The surface this nanobody covers is a helical face of a SANT domain-containing protein from Pentapetalae. Leucines and isoleucines run across it, charged side chains lie around them, and a loop bearing aromatic residues trails from the last helix. The structures and the effects on binding described here all come from computation, not measurement.

The target sequence: MGSSWTPRQNKIFEEALAIYDRETPDRWQNIARVVGKPVEEIKRHYEILKEDIKRIERGQVPFPYTDSS

The starting nanobody: QVQLQESGGGLVQPGGSLRLSCAASGFTVKGSVMSWVRQAPGEGREWVSGILPGGGSTDYADSVKGRFTIARDNVKNTLYLLMDSLKSDDTAVYYCAKANLGGGYESGPPTFSWGQGTQVTVSS

The two are predicted to dock like this:
């Protein structure tokens, strides 16, 4: 079960992903410290973000200009 | 706040090359899940390519693998799609998309920010 994230926390998370960009053993711990959430919540939030690619791949995304519905 | 502007489309002959750009503002491209999606006349949307934040794992639709390359310029905060060996089947409007994060699973579905699109026409 995911926890609630504010717009500010999401912005910090995205900025942290850009900074801590190498797959080092401490990557997620560093992001967790900056965002202020447990490591497991950081990993879960990242998996949700990756799932958004799969939704686009499956065509399950609203399209503002050419969506025929 | 979040804005995306595609450019670089045009008319090209089969076998040709184009570089599409997506200038971004209001967020950091390197920290975001970014995608290219295309829509051909009279067809549904087709995902083309995506790139993950940070180290930037990339993925491609089978129809473009080996011909297209997704890249980003973190100084210009710009996403690119490098298209080689273009075919008539690649004719479409190309959009860049940014995955927006919500409050998590319980806060409702994720949303996406889209650009206005840039036309690519490959004519023999």
């Amino acid at each position: 079960m995911g926890s609630s994230w504010t717009p500010r926390q999401n912005k910090i998370f995205e900025e942290a992903l850009a900074i801590y960009d190498r797959e080092t053993p401490d990557r997620w711990q560093n992001i967790a410290r900056v965002v202020g959430k447990p490591v497991e919540e950081i990993k879960r939030h990242y998996e949700i973000l990756k799932e958004d690619i799969k939704r686009i791949e499956r065509g399950q995304v609203p399209f503002p200009y050419t969506d025929s519905s | 706040q979040v804005q995306l502007q595609e450019s670089g489309g045009g008319l090209v002959q089969p076998g040709g090359s184009l570089r599409l750009s997506c200038a971004a503002s209001g967020f950091t491209v390197k920290g975001s899940v970014m995608s290219w999606v295309r829509q051909a006349p009279g067809e549904g949307r087709e995902w083309v390519s995506g790139i993950l934040p940070g180290g930037g794992s990339t993925d491609y639709a089978d129809s473009v693998k080996g011909r297209f390359t997704i890249a980003r310029d973190n100084v210009k905060n710009t996403l690119y799609l490098l298209m080689d060996s273009l075919k008539s089947d690649d004719t479409a409007v190309y959009y860049c998309a940014k995955a927006n994060l919500g409050g998590g699973y319980e806060s409702g579905p994720p949303t996406f920010s889209w650009g206005q699109g840039t036309q690519v026409t490959v004519s023999s």

Residues are numbered sequentially along each chain, not by an antibody scheme. At the start, the binder's CDR3 loop sets L101 against target F13 and L49, and F112 against target I56 and V61. Binder K30 and K98 form salt bridges with target D21 and E14, respectively, while framework residues gather around target F63. Each variant is built on the best design so far, the parent, and compared with it.

The first change, G31N, is predicted to impair binding severely. This CDR1 glycine lies just within reach of target E14, L17 and A18, and with asparagine the binder cannot be placed reliably at all. There may be too little room for a side chain so near the helix.

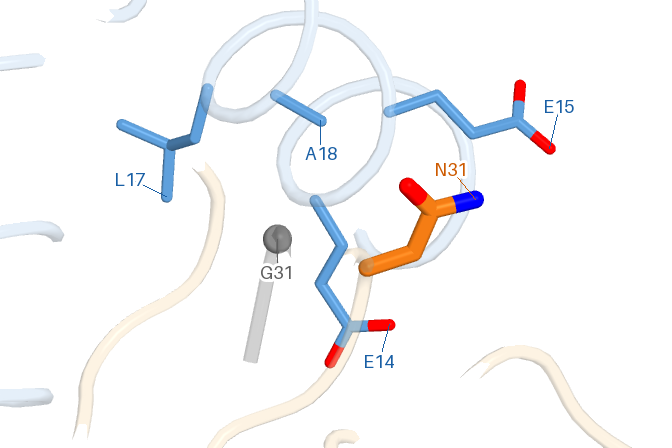
G31N beside target E14, E15, L17 and A18, with the old side chain in gray, the new one in orange and target residues in blue. Each close-up shows one of several predicted models, with close polar atoms joined by dashes; a bond that most other predictions lack is treated as absent in the text.

With G103D in CDR3, computed binding stays about the same. Aspartate keeps the glycine's backbone hydrogen bond to target W5, a bond that does not involve the side chain. Binder G104 gains a backbone hydrogen bond to target R44, while binder A99 leaves target D52. The parent stays as it is.

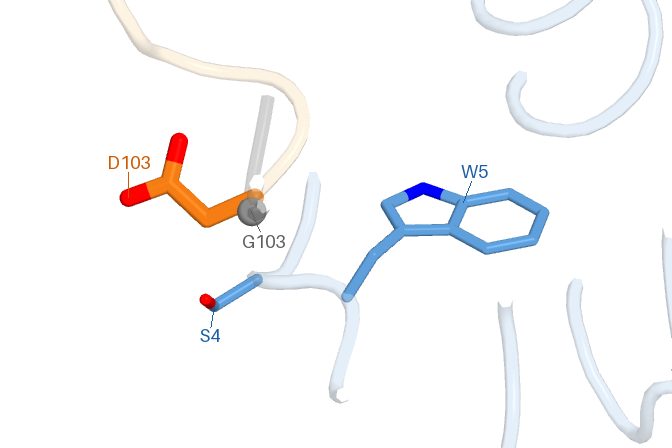
G103D with target S4 and W5.

Together, V33A and P109E are predicted to improve binding. Alanine in CDR1 rests on target L49 and I53 as valine did, and position 109 in CDR3 has no lasting contact before or after. Binder V37 now reaches target I56, so the smaller residue may let the framework settle closer, though neither change is tested alone. Both carry forward.

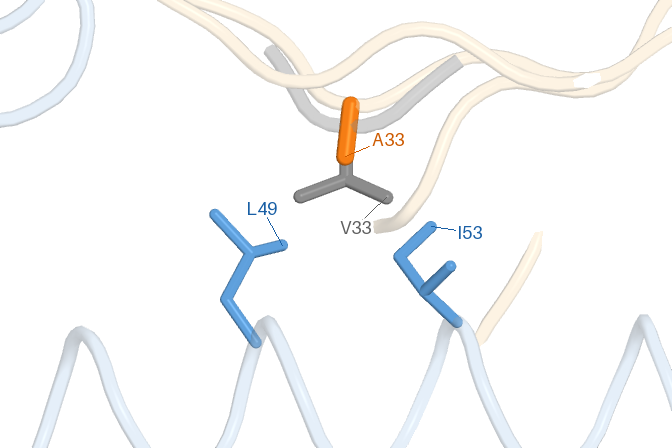
V33A against target L49 and I53.

Pairing G54S with F112K sends computed binding sharply down. Serine in CDR2 adds a backbone hydrogen bond to target R27, but lysine gives up the phenylalanine's hold on target D52, I56 and V61, and the binder shifts. A charged side chain is probably a poor substitute for a ring on this largely nonpolar patch.

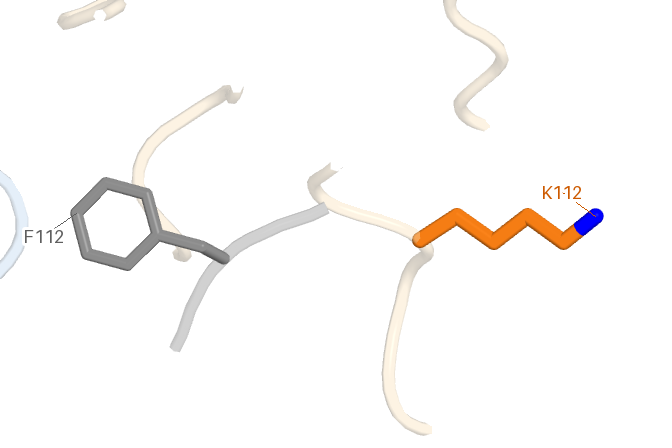
F112K, with the old binder laid onto the new pose and no target residue near enough to draw.

The CDR2 changes P53W and G54M are predicted to be very harmful. Tryptophan keeps the proline's contacts with target L17, Y46 and L49 and adds K50 and I53, while methionine lies against target D21. Yet the binder moves, parting its A33 from target L49 and its V37 from target I56. The added bulk seems to buy local contacts at the expense of the wider fit.

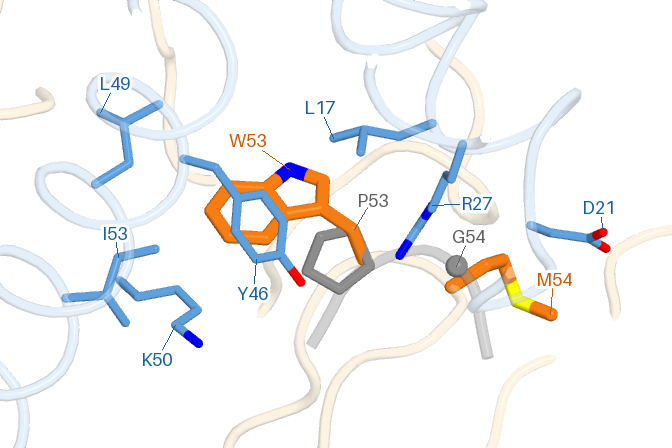
P53W and G54M among target L17, D21, R27, Y46, L49, K50 and I53.

Computed binding goes down with G31E and L101R. Glutamate brings its negative charge close to target E15. Arginine loses the leucine's seat among target N10, F13, E14 and L49 and only grazes D52, as the binder takes up a different position. Charge repulsion and lost hydrophobic packing could both contribute.

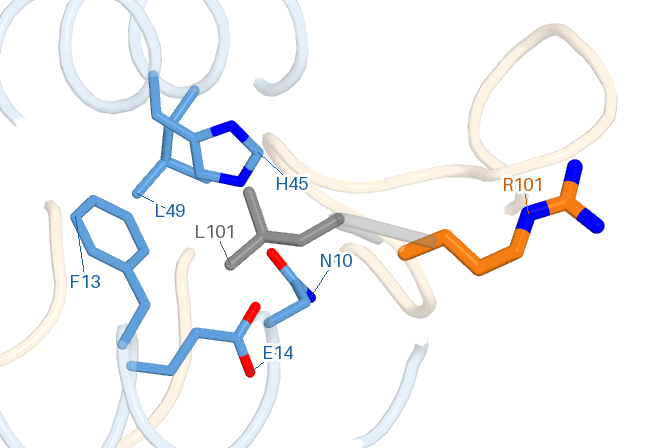
L101R with target N10, F13, E14, H45 and L49.

At the base of CDR3, A97W and K98R are predicted to impair binding greatly. Arginine preserves the salt bridge to target E14, and tryptophan covers target I56, V61 and F63, where alanine only brushed I56. However, binder V37 and Q39 lose their contacts with target I56 and F63, suggesting that the ring competes for surface the framework already uses.

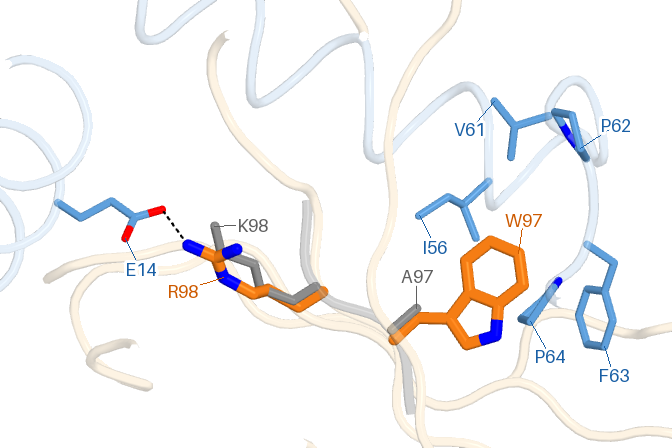
A97W and K98R with target E14, I56 and the stretch from V61 to P64.

For P53N with G54R, computed binding drops steeply. The parent's proline lies on target L17, Y46 and L49, with the glycine skimming L17, D21 and R27. The variant has no dependable bound structure, so its contacts are unknown. A polar residue followed by a long charged one may suit neither this surface nor the shape of CDR2.

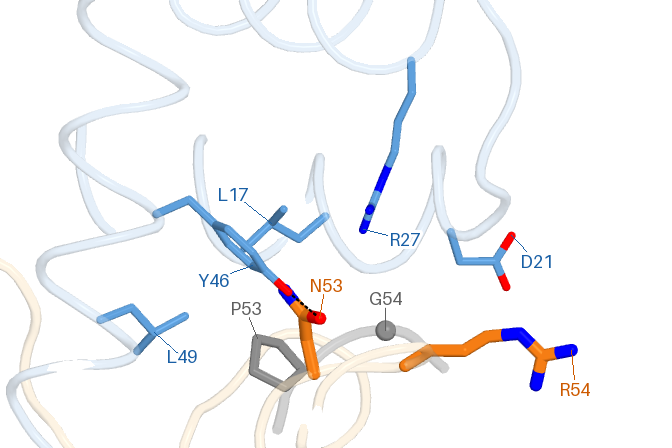
P53N and G54R near target L17, D21, R27, Y46 and L49.

The combination of S32A and D59T is predicted to be helpful. In CDR2, threonine removes a negative charge that sat close to target E57, and touches that glutamate only lightly. In CDR1, alanine gives up a faint contact with target E14. Relief of repulsion is a plausible reason, although the two effects cannot be separated. This variant becomes the parent.

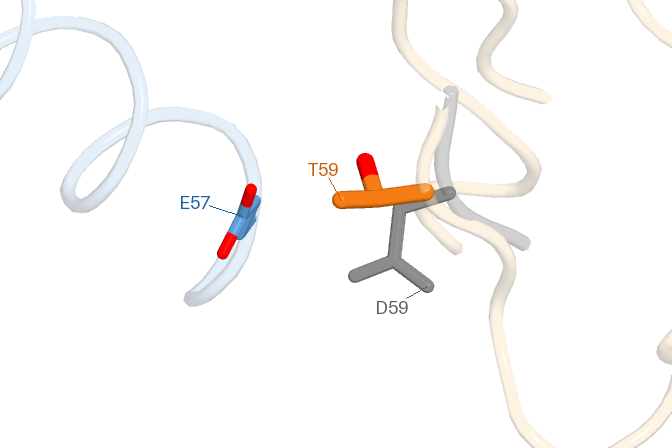
D59T beside target E57.

G103D returns alongside E106D, and computed binding goes up. Position 103, which has no stable contact in this parent, regains its backbone hydrogen bond with target W5. Where E106 only grazed target P7, the shorter D106 lies against target I48 and forms a salt bridge with R55, despite the like charge of target D52 nearby. The pair may anchor CDR3 at separate points, and both changes are kept.

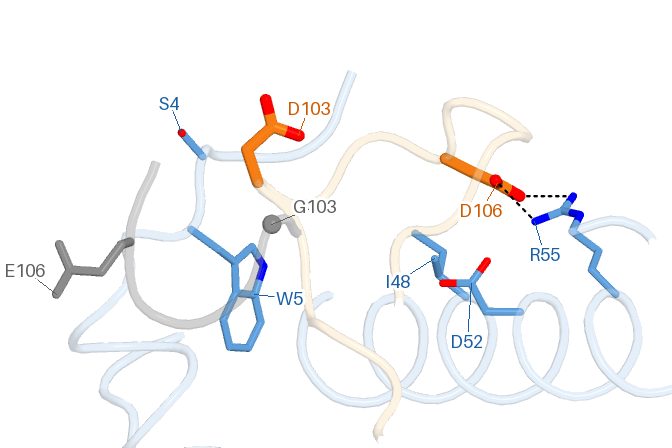
E106D and G103D with target S4, W5, I48, D52 and R55, the old binder laid onto the new pose.

A variant carrying T59Y and D103L is predicted to be strongly harmful. The parent's threonine now donates a hydrogen bond to target E57, and its aspartate holds the backbone of target W5. Neither replacement keeps a steady contact. Binder D106 also leaves target I48, hinting at a broader rearrangement of CDR3.

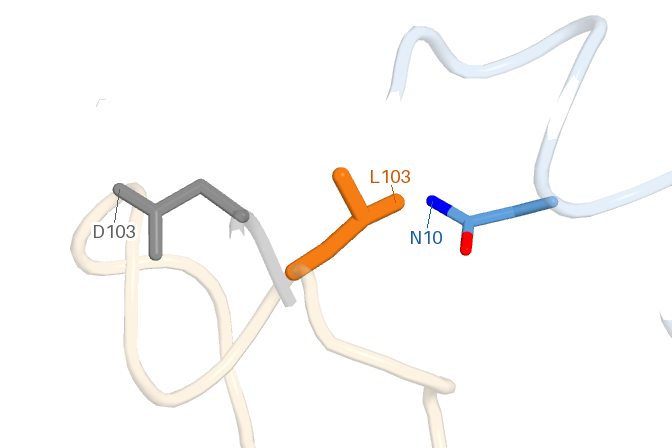
D103L with target N10, the old binder overlaid on the new pose.

On its own, G102A is predicted to impair binding. The backbone hydrogen bond to target N10 survives, and binder D103 picks up target T6 and P7. But binder D106 loses both its packing against target I48 and its salt bridge with R55. One extra methyl group appears enough to redirect the loop, perhaps by restricting backbone angles open to glycine.

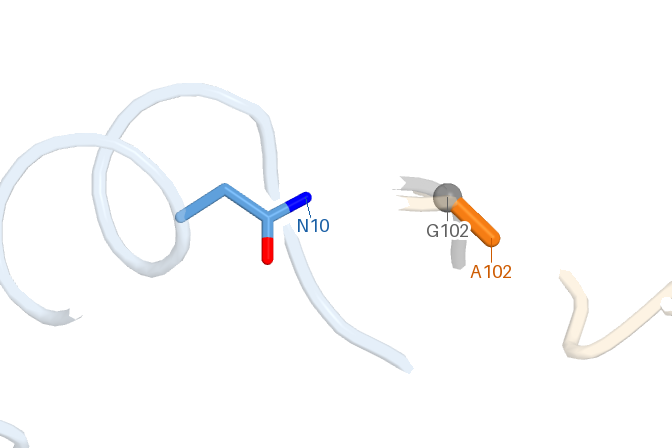
G102A next to target N10.

D103W lowers computed binding. Tryptophan makes only glancing contact with target W5, in place of the backbone hydrogen bond. Binder G102 lets go of target N10, and binder D106 of target I48. Since the lost bond at 103 belongs to the backbone, the side chain probably matters through the loop shape it encourages.

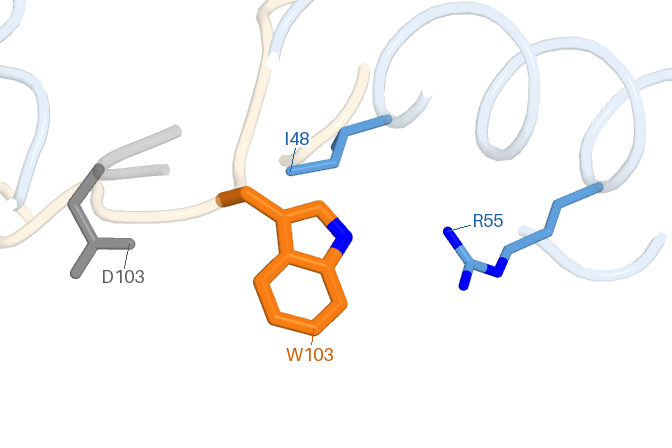
D103W with target I48 and R55, the old binder superimposed on the new pose.

Combining A33P with F112K is predicted to impair binding badly. Proline retains the alanine's contacts with target L49 and I53, whereas lysine holds none of the phenylalanine's with target I53, I56 and V61. Both variants containing F112K vacate this patch, which points toward a need for a hydrophobic residue, though each includes another change.

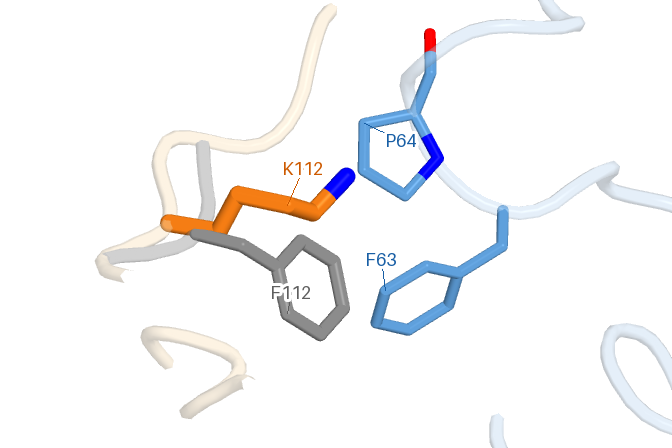
F112K with target F63 and P64, the old binder laid onto the new pose.

With A33V and D103V, computed binding falls a long way. The restored valine at 33 still meets target L49 and I53, but valine at 103 loses the bond to target W5. The binder shifts, and framework contacts with target I56 and F63 are lost. Extra bulk at 33, a reshaped CDR3 or both could be responsible.

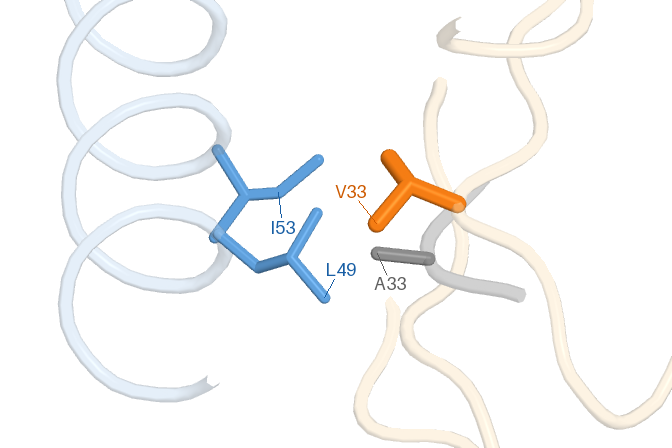
A33V against target L49 and I53.

The single CDR2 change L52Y is predicted to improve binding. Leucine only skimmed target Y46 and I53, while tyrosine settles against target K50 and I53. Its broad ring likely spans a gap, meeting the isoleucine and the hydrocarbon part of the lysine. Although binder F112 loses touch with target I53, this variant becomes the parent.

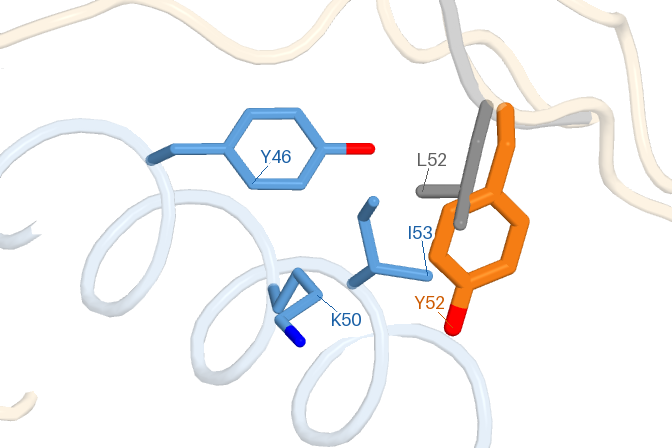
L52Y with target Y46, K50 and I53.

G31Y and D103M together are predicted to be highly harmful. Tyrosine gains packing against target E15 and A18, but the binder moves and its K30 loses the salt bridge with target D21. Methionine trades the backbone bond for light contacts with target W5, N10 and H45. The result is consistent with limited room at 31, though 103 may share the blame.

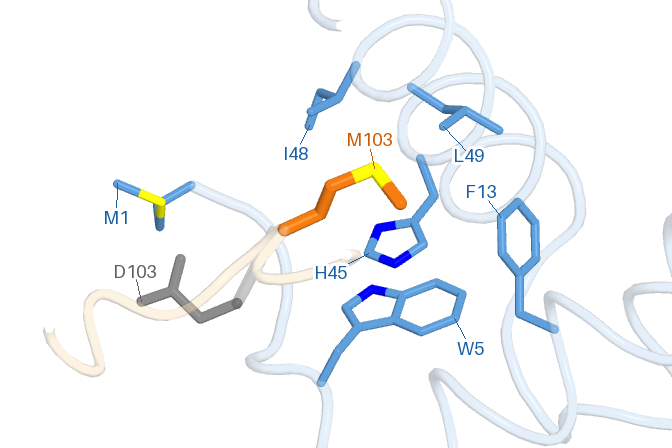
D103M with target M1, W5, F13, H45, I48 and L49.

Making A33L and L101K brings computed binding far down. Leucine at 33 adds target K50 to the alanine's contacts. Lysine at 101 merely brushes the site that leucine filled and loses the backbone hydrogen bond to target N10, while binder G102 and D103 lose theirs to target N10 and W5. As with arginine, a positive charge seems ill suited to the spot beside target F13 and L49.

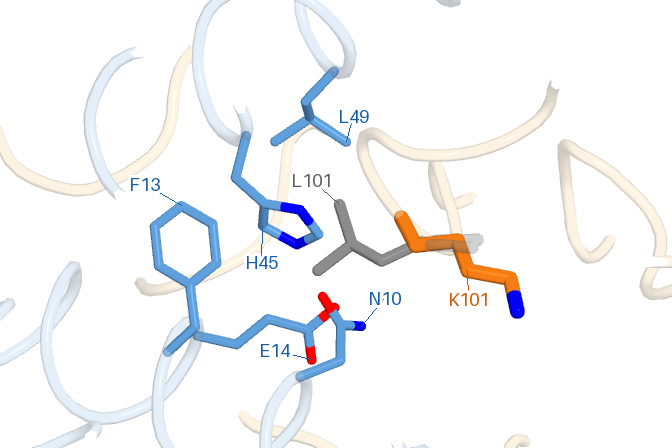
L101K with target N10, F13, E14, H45 and L49.

The best design overall is the variant that introduced L52Y. It carries S32A, V33A, L52Y, D59T, G103D, E106D and P109E, and is predicted to bind far better than the starting nanobody, with a confidently modelled interface.

Its sequence: QVQLQESGGGLVQPGGSLRLSCAASGFTVKGAAMSWVRQAPGEGREWVSGIYPGGGSTTYADSVKGRFTIARDNVKNTLYLLMDSLKSDDTAVYYCAKANLGDGYDSGEPTFSWGQGTQVTVSS

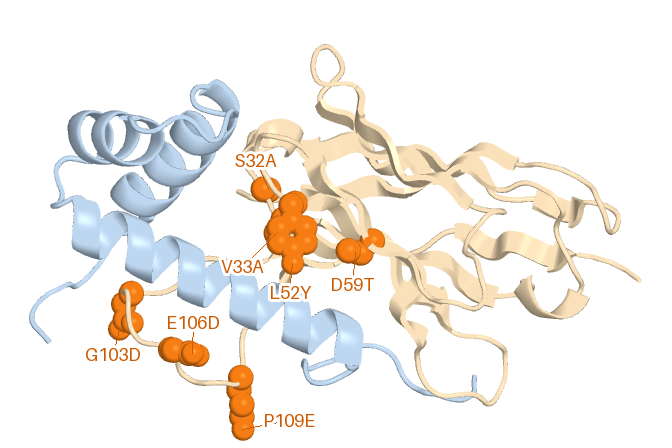
The final complex, with the target in pale blue, the binder in pale orange and side chains that differ from the start as orange spheres.

On this target, the predictions favor hydrophobic side chains over the nonpolar patches: binder L101 against target F13 and L49, F112 against target I56 and V61, P53 against target L17, and Y52 against target K50 and I53. The framework shares the load, with V37, W47 and W114 on target I56, and Q39, R45, Y95 and W114 around target F63.

Around that core, they favor complementary polar residues: lysines at binder 30 and 98 for target D21 and E14, aspartate at 106 for target R55, and neutral threonine at 59 beside target E57. Small residues fare best at binder 31, 33, 54 and 102, and aspartate at 103 accommodates the backbone bond to target W5. Many of these preferences rest on paired changes or on contacts never varied, so they are tentative.

The things to avoid, by these predictions, are positive charges at binder 101 and 112, hydrophobic replacements at 103, and added bulk at 31, 53, 54 or 97. A larger side chain looks useful where it reaches unused surface and leaves the rest of the binder seated.